# Shaping a minibinder against FlgB

The target was the flagellar basal body rod protein FlgB from Burkholderiaceae: MSIDLVSAIVSKALDGLFVRQTVTADNIANANSDGFTPARISFEDALRAAASPRHGDEPTRVSERVAGVTPTLDLAAMNRSEGVQLDQEIATASETSARYAMLTGMLDRTLQLQTLAIKGV

The starting design was a 77-residue minibinder: MKLLKKLSKAAIKKEGSEKFSKEVKEVFKKYIKGYEIQKEIIKEEFGDDEELLKLFEIFHIPFFLFIIKKIREKNDQ

This is the structural model for those sequences.
């Protein structure tokens, strides 16, 4: 898998995680709002499907397919919801923040190693 | 997390509303608990990686402020 494709996948994952945090912040702020339906978003399965190899794929086609992934509302999860569950929303926020930090840290370290390799040549 | 506690107290002092103060305190208490759980998970999976733990903490500061902003905006409606 090329470094350009990996960067595209990580970038879209970070975008999805950021949207999830935004939605989660709104849910948390409305924990005491009567009749508020907490929103949920989904993107991981679509991103995994877009990034999966297909017969005859060229690297640019995979990158273009990944670039087209956008987060969408998870209507099934929202239909199962019985209002804002504050403990669950905060757990989601913490997990999302941990995933975001891990992805950004991995990307930053990869770029630093590439910079060192270039300078050493 | 001492910085998040200071930010919570400053936001409460600025607004002065009892409803706002109660909501911010509840969210802060639960937020710290969730933060500490995830911090321990990171330590178990990746060890005492100070750079990663610092990124995790830094990301939480602007998000917590964003939550406080959202609570204020809801209460102002």
């Amino acid at each position: 898998m090329s470094i350009d494709l990996v960067s595209a996948i990580v970038s879209k994952a970070l975008d999805g995680l950021f949207v999830r945090q935004t939605v989660t912040a709104d849910n948390i702020a409305n924990a005491n709002s009567d009749g508020f339906t907490p929103a949920r978003i989904s993107f991981e399965d679509a991103l995994r499907a877009a990034a999966s190899p297909r017969h005859g794929d060229e690297p640019t086609r995979v990158s273009e397919r990944v670039a087209g992934v956008t987060p969408t509302l998870d209507l099934a999860a929202m239909n199962r919801s019985e209002g804002v569950q504050l403990d669950q929303e905060i757990a989601t926020a913490s997990e999302t923040s941990a995933r975001y930090a891990m992805l950004t840290g991995m990307l930053d370290r990869t770029l630093q190693l590439q910079t060192l390799a270039i300078k050493g040549v | 997390m001492k910085l998040l506690k200071k930010l919570s107290k400053a936001a409460i002092k600025k607004e002065g509303s009892e409803k706002f103060s109660k909501e911010v305190k509840e969210v802060f208490k639960k937020y710290i608990k969730g933060y500490e759980i995830q911090k321990e998970i990171i330590k178990e999976e990746f060890g005492d990686d100070e750079e990663l733990l610092k990124l995790f903490e830094i990301f939480h500061i602007p998000f917590f402020l964003f939550i406080i902003k959202k609570i204020r905006e809801k209460n102002d409606q």

Every structure, gain, loss and tie described here was computed rather than measured.

## The two ends of the interface

The first trial paired D49Y with E51N, and this variant, modelled with the target, was seemingly a weaker binder than the start. D49, in a binder loop, had formed a salt bridge with target R109, which E51 on helix 3 only grazed. The variant could not be placed reliably, but removing two negative charges beside an arginine probably cost some attraction. The start remained the running best.

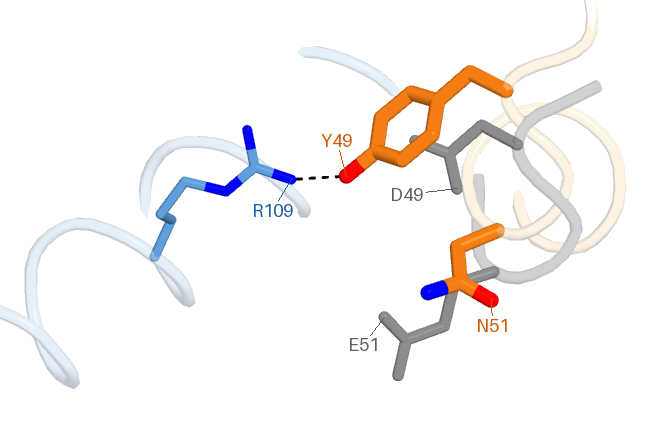
D49Y and E51N beside target R109, with old side chains in gray, new ones in orange and target residues in blue. The close-ups each come from a single predicted structure, whose polar contacts are dashed; only those that persist from model to model count as bonds in the text.

Consider next E23F, which greatly worsened predicted binding. E23, on binder helix 2, had only brushed target N32. No dependable model of the complex emerged, and so faint a contact did not explain so large a loss.

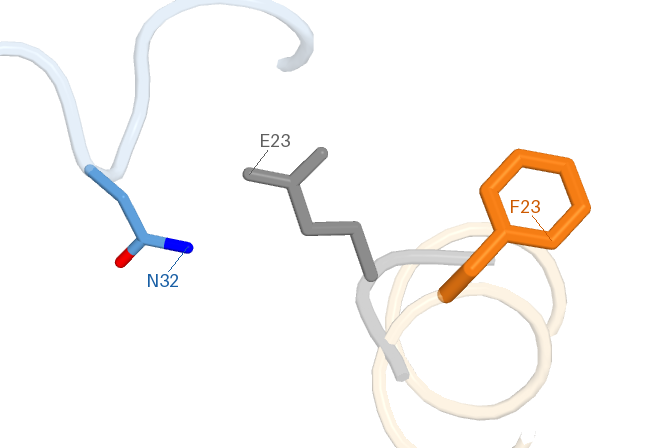
E23F overlaid on the earlier design's pose, near target N32.

L52R with K74N was predicted to come out far behind the running best. Binder L52 had rested against target M102, while binder K74 lay against target A29 and N30 and hydrogen-bonded to the A29 backbone. Putting a charge against methionine was a plausible liability, but with two mutations and no trustworthy pose, neither could be singled out.

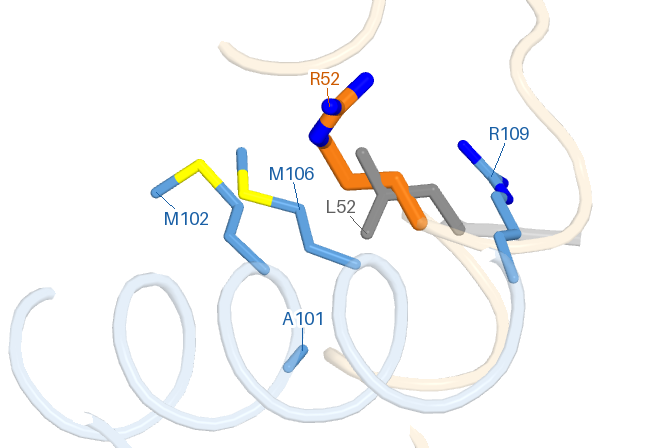
L52R overlaid on the earlier pose, with target A101, M102, M106 and R109.

## Along the target's helical faces

The variant carrying Q38M and I71S was modelled as a much weaker binder. Binder Q38 had lain across target S94, E95 and A98, and binder I71 had covered target A29. The new contacts were uncertain, though serine would offer alanine's methyl group far less nonpolar surface than isoleucine.

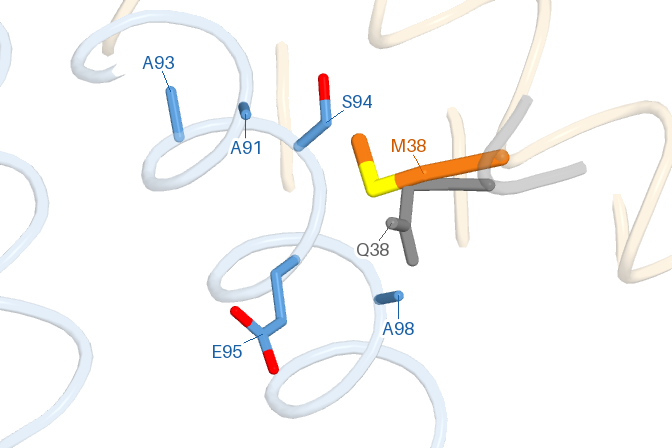
Q38M superposed on the earlier pose, near target S94, E95 and A98.

Take Q38S with L52F, which lowered predicted binding. These mutations shortened the binder side chain over target S94, E95 and A98 and enlarged the one against target M102. Phenylalanine kept the latter hydrophobic, so shape may have mattered, but the variant had no reliable pose and the serine could equally have been responsible.

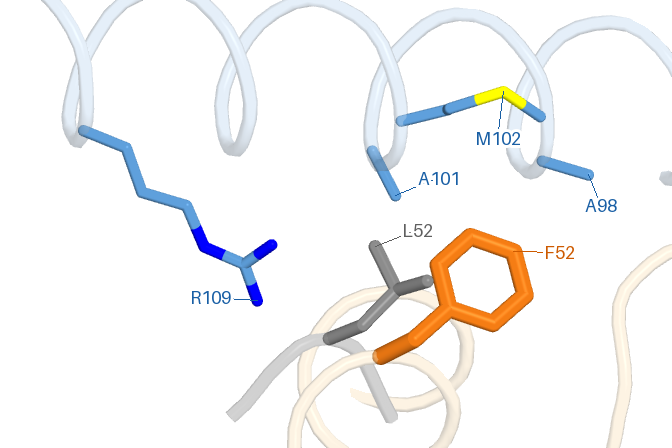
L52F with target A98, A101, M102 and R109.

On its own, L55K was expected to fall behind the running best. L55, on binder helix 3, had skimmed target A101, T104 and G105. The lysine's placement was unresolved, but these small, uncharged residues would probably do little to compensate a partly buried charge.

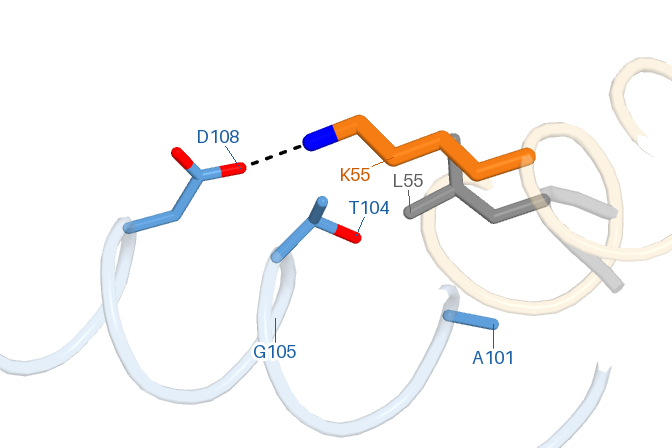
L55K with target A101, T104, G105 and D108.

The I42V and F66Y variant appeared weaker in the modelling. Binder I42 had scarcely reached target A98, whereas binder F66 sat against target T22 and A25. Tyrosine's added hydroxyl may have fitted poorly there, although no convincing complex was obtained and the trimmed isoleucine could also have contributed.

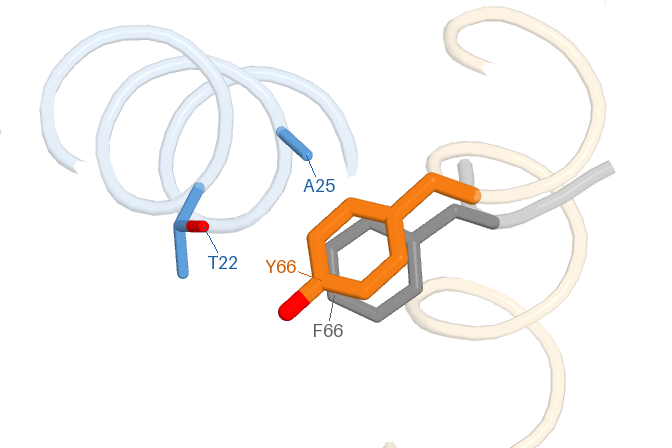
F66Y beside target T22 and A25.

Then came V27M, which sharply reduced predicted binding. V27, on binder helix 2, had nestled against target I28. Methionine is also hydrophobic, but longer and unbranched, so the site may have needed a compact side chain. There was no firm pose to confirm that reading.

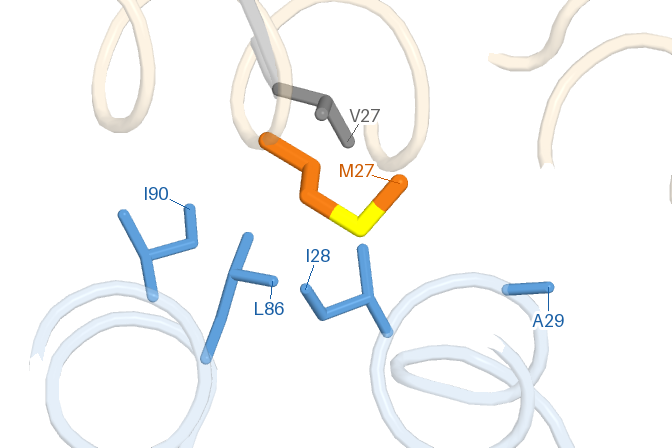
V27M placed on the earlier pose, with target I28, A29, L86 and I90.

Together, F59I and F63I were predicted to trail the running best by a wide margin. Binder F59 had contacted target Q21, S97 and Y100, and binder F63 had met target Q21, A25 and A93, so each ring spanned two helical stretches of FlgB. The variant's binding mode was undetermined. Isoleucine branches close to the backbone and has no polar group, and may have suited this partly polar surface poorly.

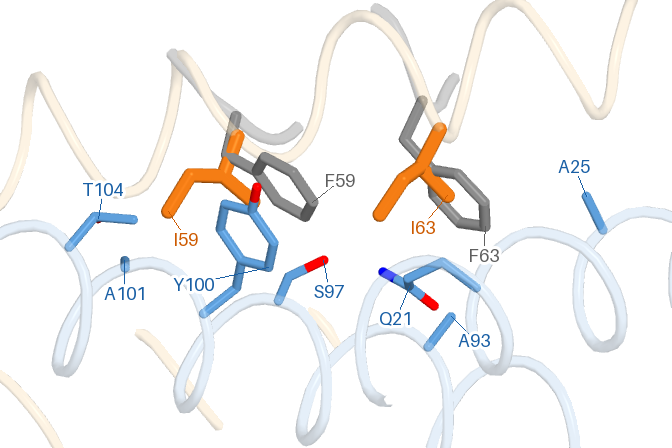
F59I and F63I overlaid on the earlier pose, with target residues including Q21, A25, S97 and Y100.

With Y35N and K70E, the modelled binder again looked much weaker and lacked a dependable pose. Binder Y35 had only grazed target S94, but binder K70 had formed a salt bridge with target D26. Reversing that charge probably turned attraction into repulsion, though its share of the loss was not isolated. No mutation had yet been kept.

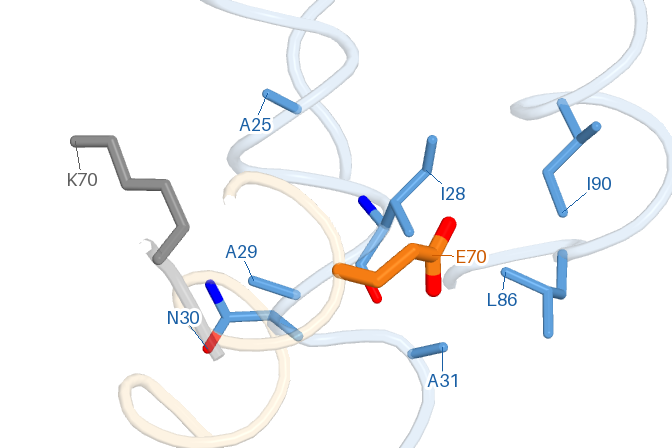
K70E superposed on the earlier pose, with target residues including A25, I28, A29 and N30.

## Around target Q21, S94 and S97

Consider G34N with F63S, which improved predicted binding. Binder G34 had hardly touched target S94; the asparagine made a backbone hydrogen bond with it and leaned on target A91. At binder position 63, the ring's packing against target Q21, A25 and A93 gave way to hydrogen bonds with target Q21 and S97.

Elsewhere, binder V27 gained contact with target I90, binder I42 reached target M102, and binder H60 hydrogen-bonded to the backbone of target S94. Binder K74 lost its bond to the target A29 backbone. Satisfying the target's central polar groups may have outweighed the lost contacts, but the credit belonged to the pair, and both mutations were carried forward.

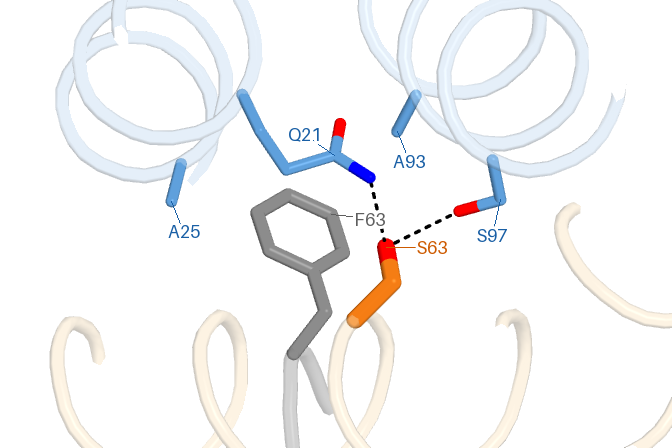
F63S among target Q21, A25, A93 and S97.

Adding Y31F and I67R was expected to put the design far behind this new running best. Binder Y31 had rested on target I90 and S94, and binder I67 on target A25 and I28. The variant could not be positioned with confidence. Arginine seemed a poor partner for two nonpolar residues, though losing the tyrosine hydroxyl may also have mattered. Both mutations were dropped.

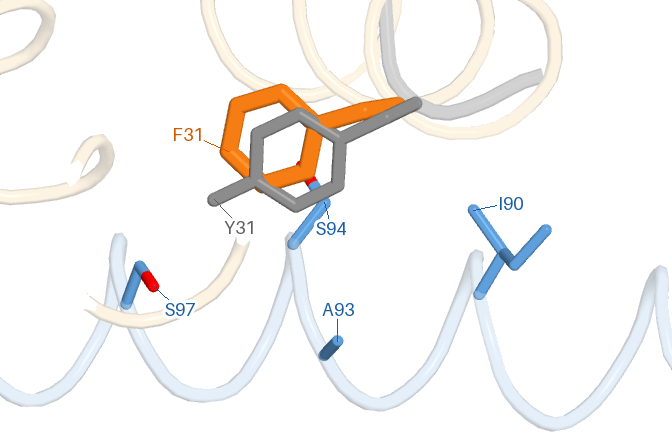
Y31F laid onto the earlier pose, with target I90, A93, S94 and S97.

The F66L variant, modelled in complex with the target, was seemingly a stronger binder. Leucine kept the ring's contacts with target T22 and A25 and added target Q21. Here a single mutation earned the credit and joined the running best. A smaller aliphatic side chain probably fitted this spot better, consistent with the earlier setback involving tyrosine.

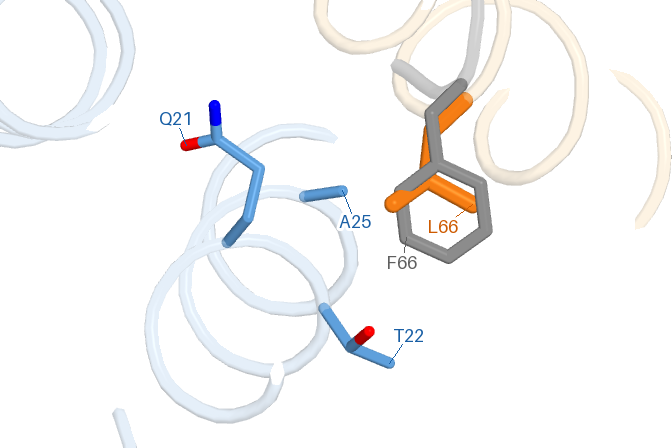
F66L beside target Q21, T22 and A25.

Take F59H with H60Q, which raised predicted binding. Binder F59 by then lay against target Y100, A101 and T104, and histidine retained Y100 and A101. Binder H60 had hydrogen-bonded to target S94 and touched S94, S97 and A98; glutamine instead hydrogen-bonded to target S97. Meanwhile binder L55 settled onto target A101 and T104, and binder N34 reached target I90. The gain may have reflected polar pairing or this neighbouring repacking, and both mutations were kept.

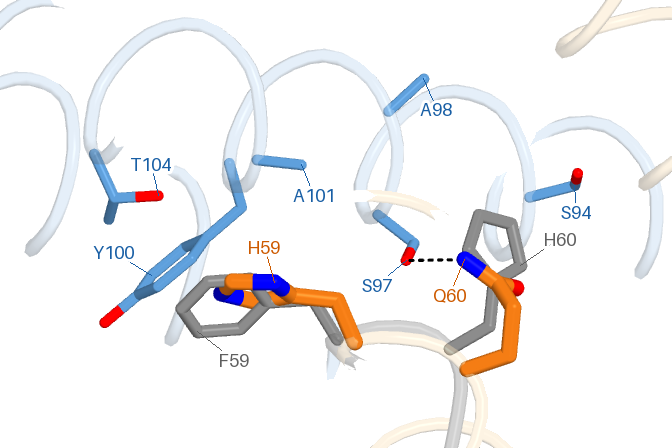
F59H and H60Q with target S94, S97, A98, Y100, A101 and T104.

## The target's acidic residues and their neighbours

E23D with K70V was predicted to land far behind the running best. Binder position 23 only brushed target N32, before and after. Valine at binder position 70 still touched target A25 and D26 and added A29, but the salt bridge to D26 was gone. Alongside K70E, this suggested that the positive charge mattered more than packing, although neither mutation was tried alone. The pair was discarded.

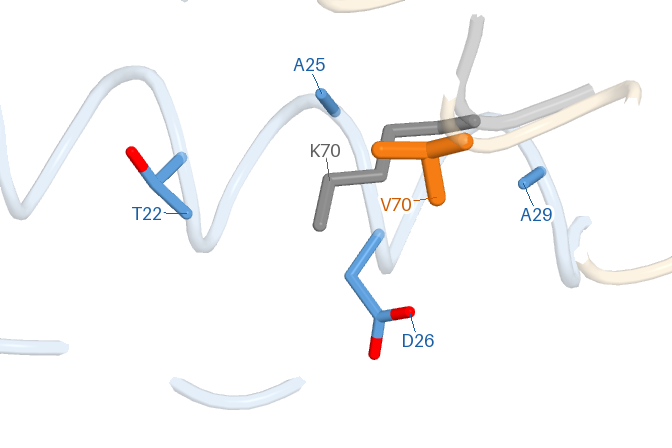
K70V with target T22, A25, D26 and A29.

The N34Q and Q38V variant was modelled as about the same in binding strength. Binder Q34 lay against target I90, A91 and S94 without the former backbone hydrogen bond, while binder V38 kept target S94 but lost E95 and A98. Binder V27, L55 and F56 also lost contact with target I90, T104 and A101, respectively. The contacts did not explain why these losses cost so little, and the running best stood.

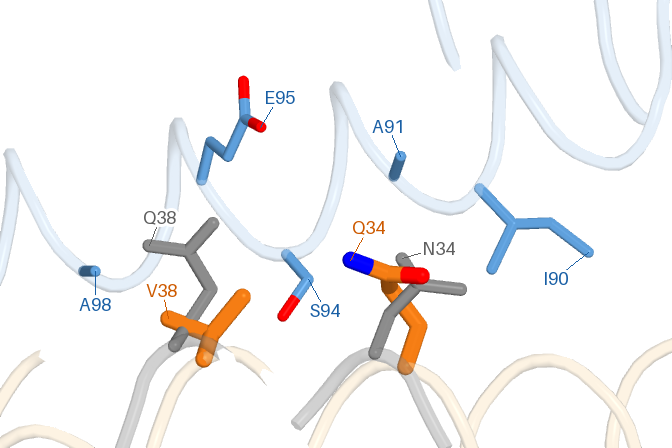
N34Q and Q38V with target I90, A91, S94, E95 and A98.

Consider K30I with F56Y, which left predicted binding essentially unchanged. Binder I30 preserved the packing against target L86, D87 and I90 but gave up the D87 salt bridge. Binder Y56 stayed on target S97 and A98, left A101 and gained a hydrogen bond to target S94. The effects may have cancelled, or both been small. Neither mutation was retained.

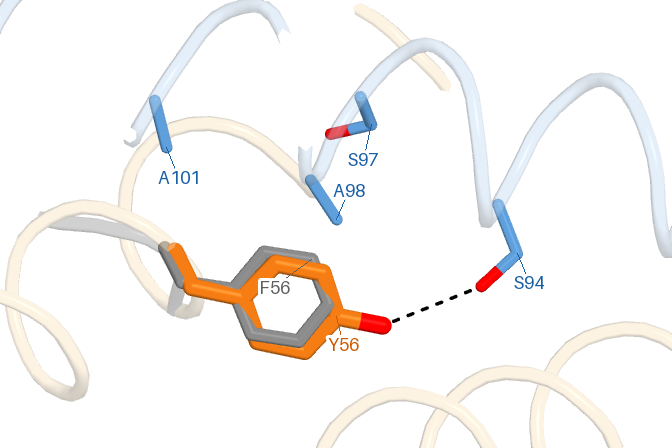
F56Y with target S94, S97, A98 and A101.

## The whole interface

The best design carried G34N, F59H, H60Q, F63S and F66L, and was predicted to bind far better than the start: MKLLKKLSKAAIKKEGSEKFSKEVKEVFKKYIKNYEIQKEIIKEEFGDDEELLKLFEIHQIPSFLLIIKKIREKNDQ

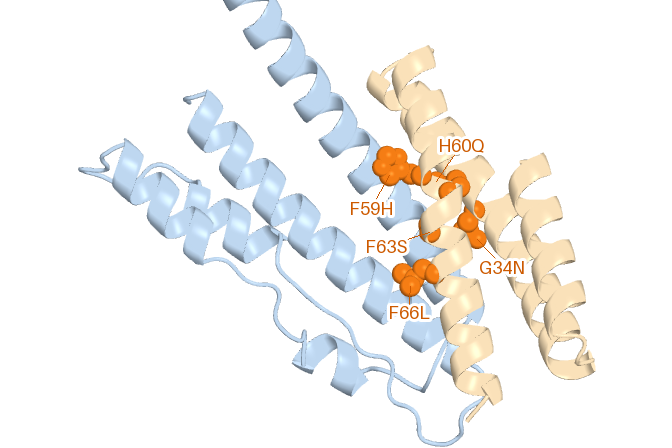
The final complex, with the target in pale blue, the binder in pale orange and the side chains that differ from the start as orange spheres.

The predictions favored a binder whose helices 2 and 3 presented a polar centre with nonpolar packing around it. In that centre, binder S63 hydrogen-bonded to target Q21 and binder Q60 to target S97, while binder N34 and Y35 made backbone hydrogen bonds with target S94. Binder H59 offered a polar ring to target Y100 and A101. The central mutations arrived in pairs, so their individual worth remained uncertain.

Around them, the models favored branched aliphatic side chains on the binder: L66 against target Q21, T22 and A25, V27 against target I90, and L55 against target A101 and T104. Paired mutations gave weaker support for keeping binder L52 on target M102, binder I67 on target A25 and I28, and binder I71 on target A29. Toward the ends, they favored complementary charges, with binder K70 facing target D26 and binder D49 facing target R109. The bridge from binder K30 to target D87 appeared more negotiable.

On the binder, the predictions argued against removing the charges at 49 and 70, introducing charge at 52, 55 or 67, lengthening V27 to methionine, or placing an aromatic ring at 23 or 66.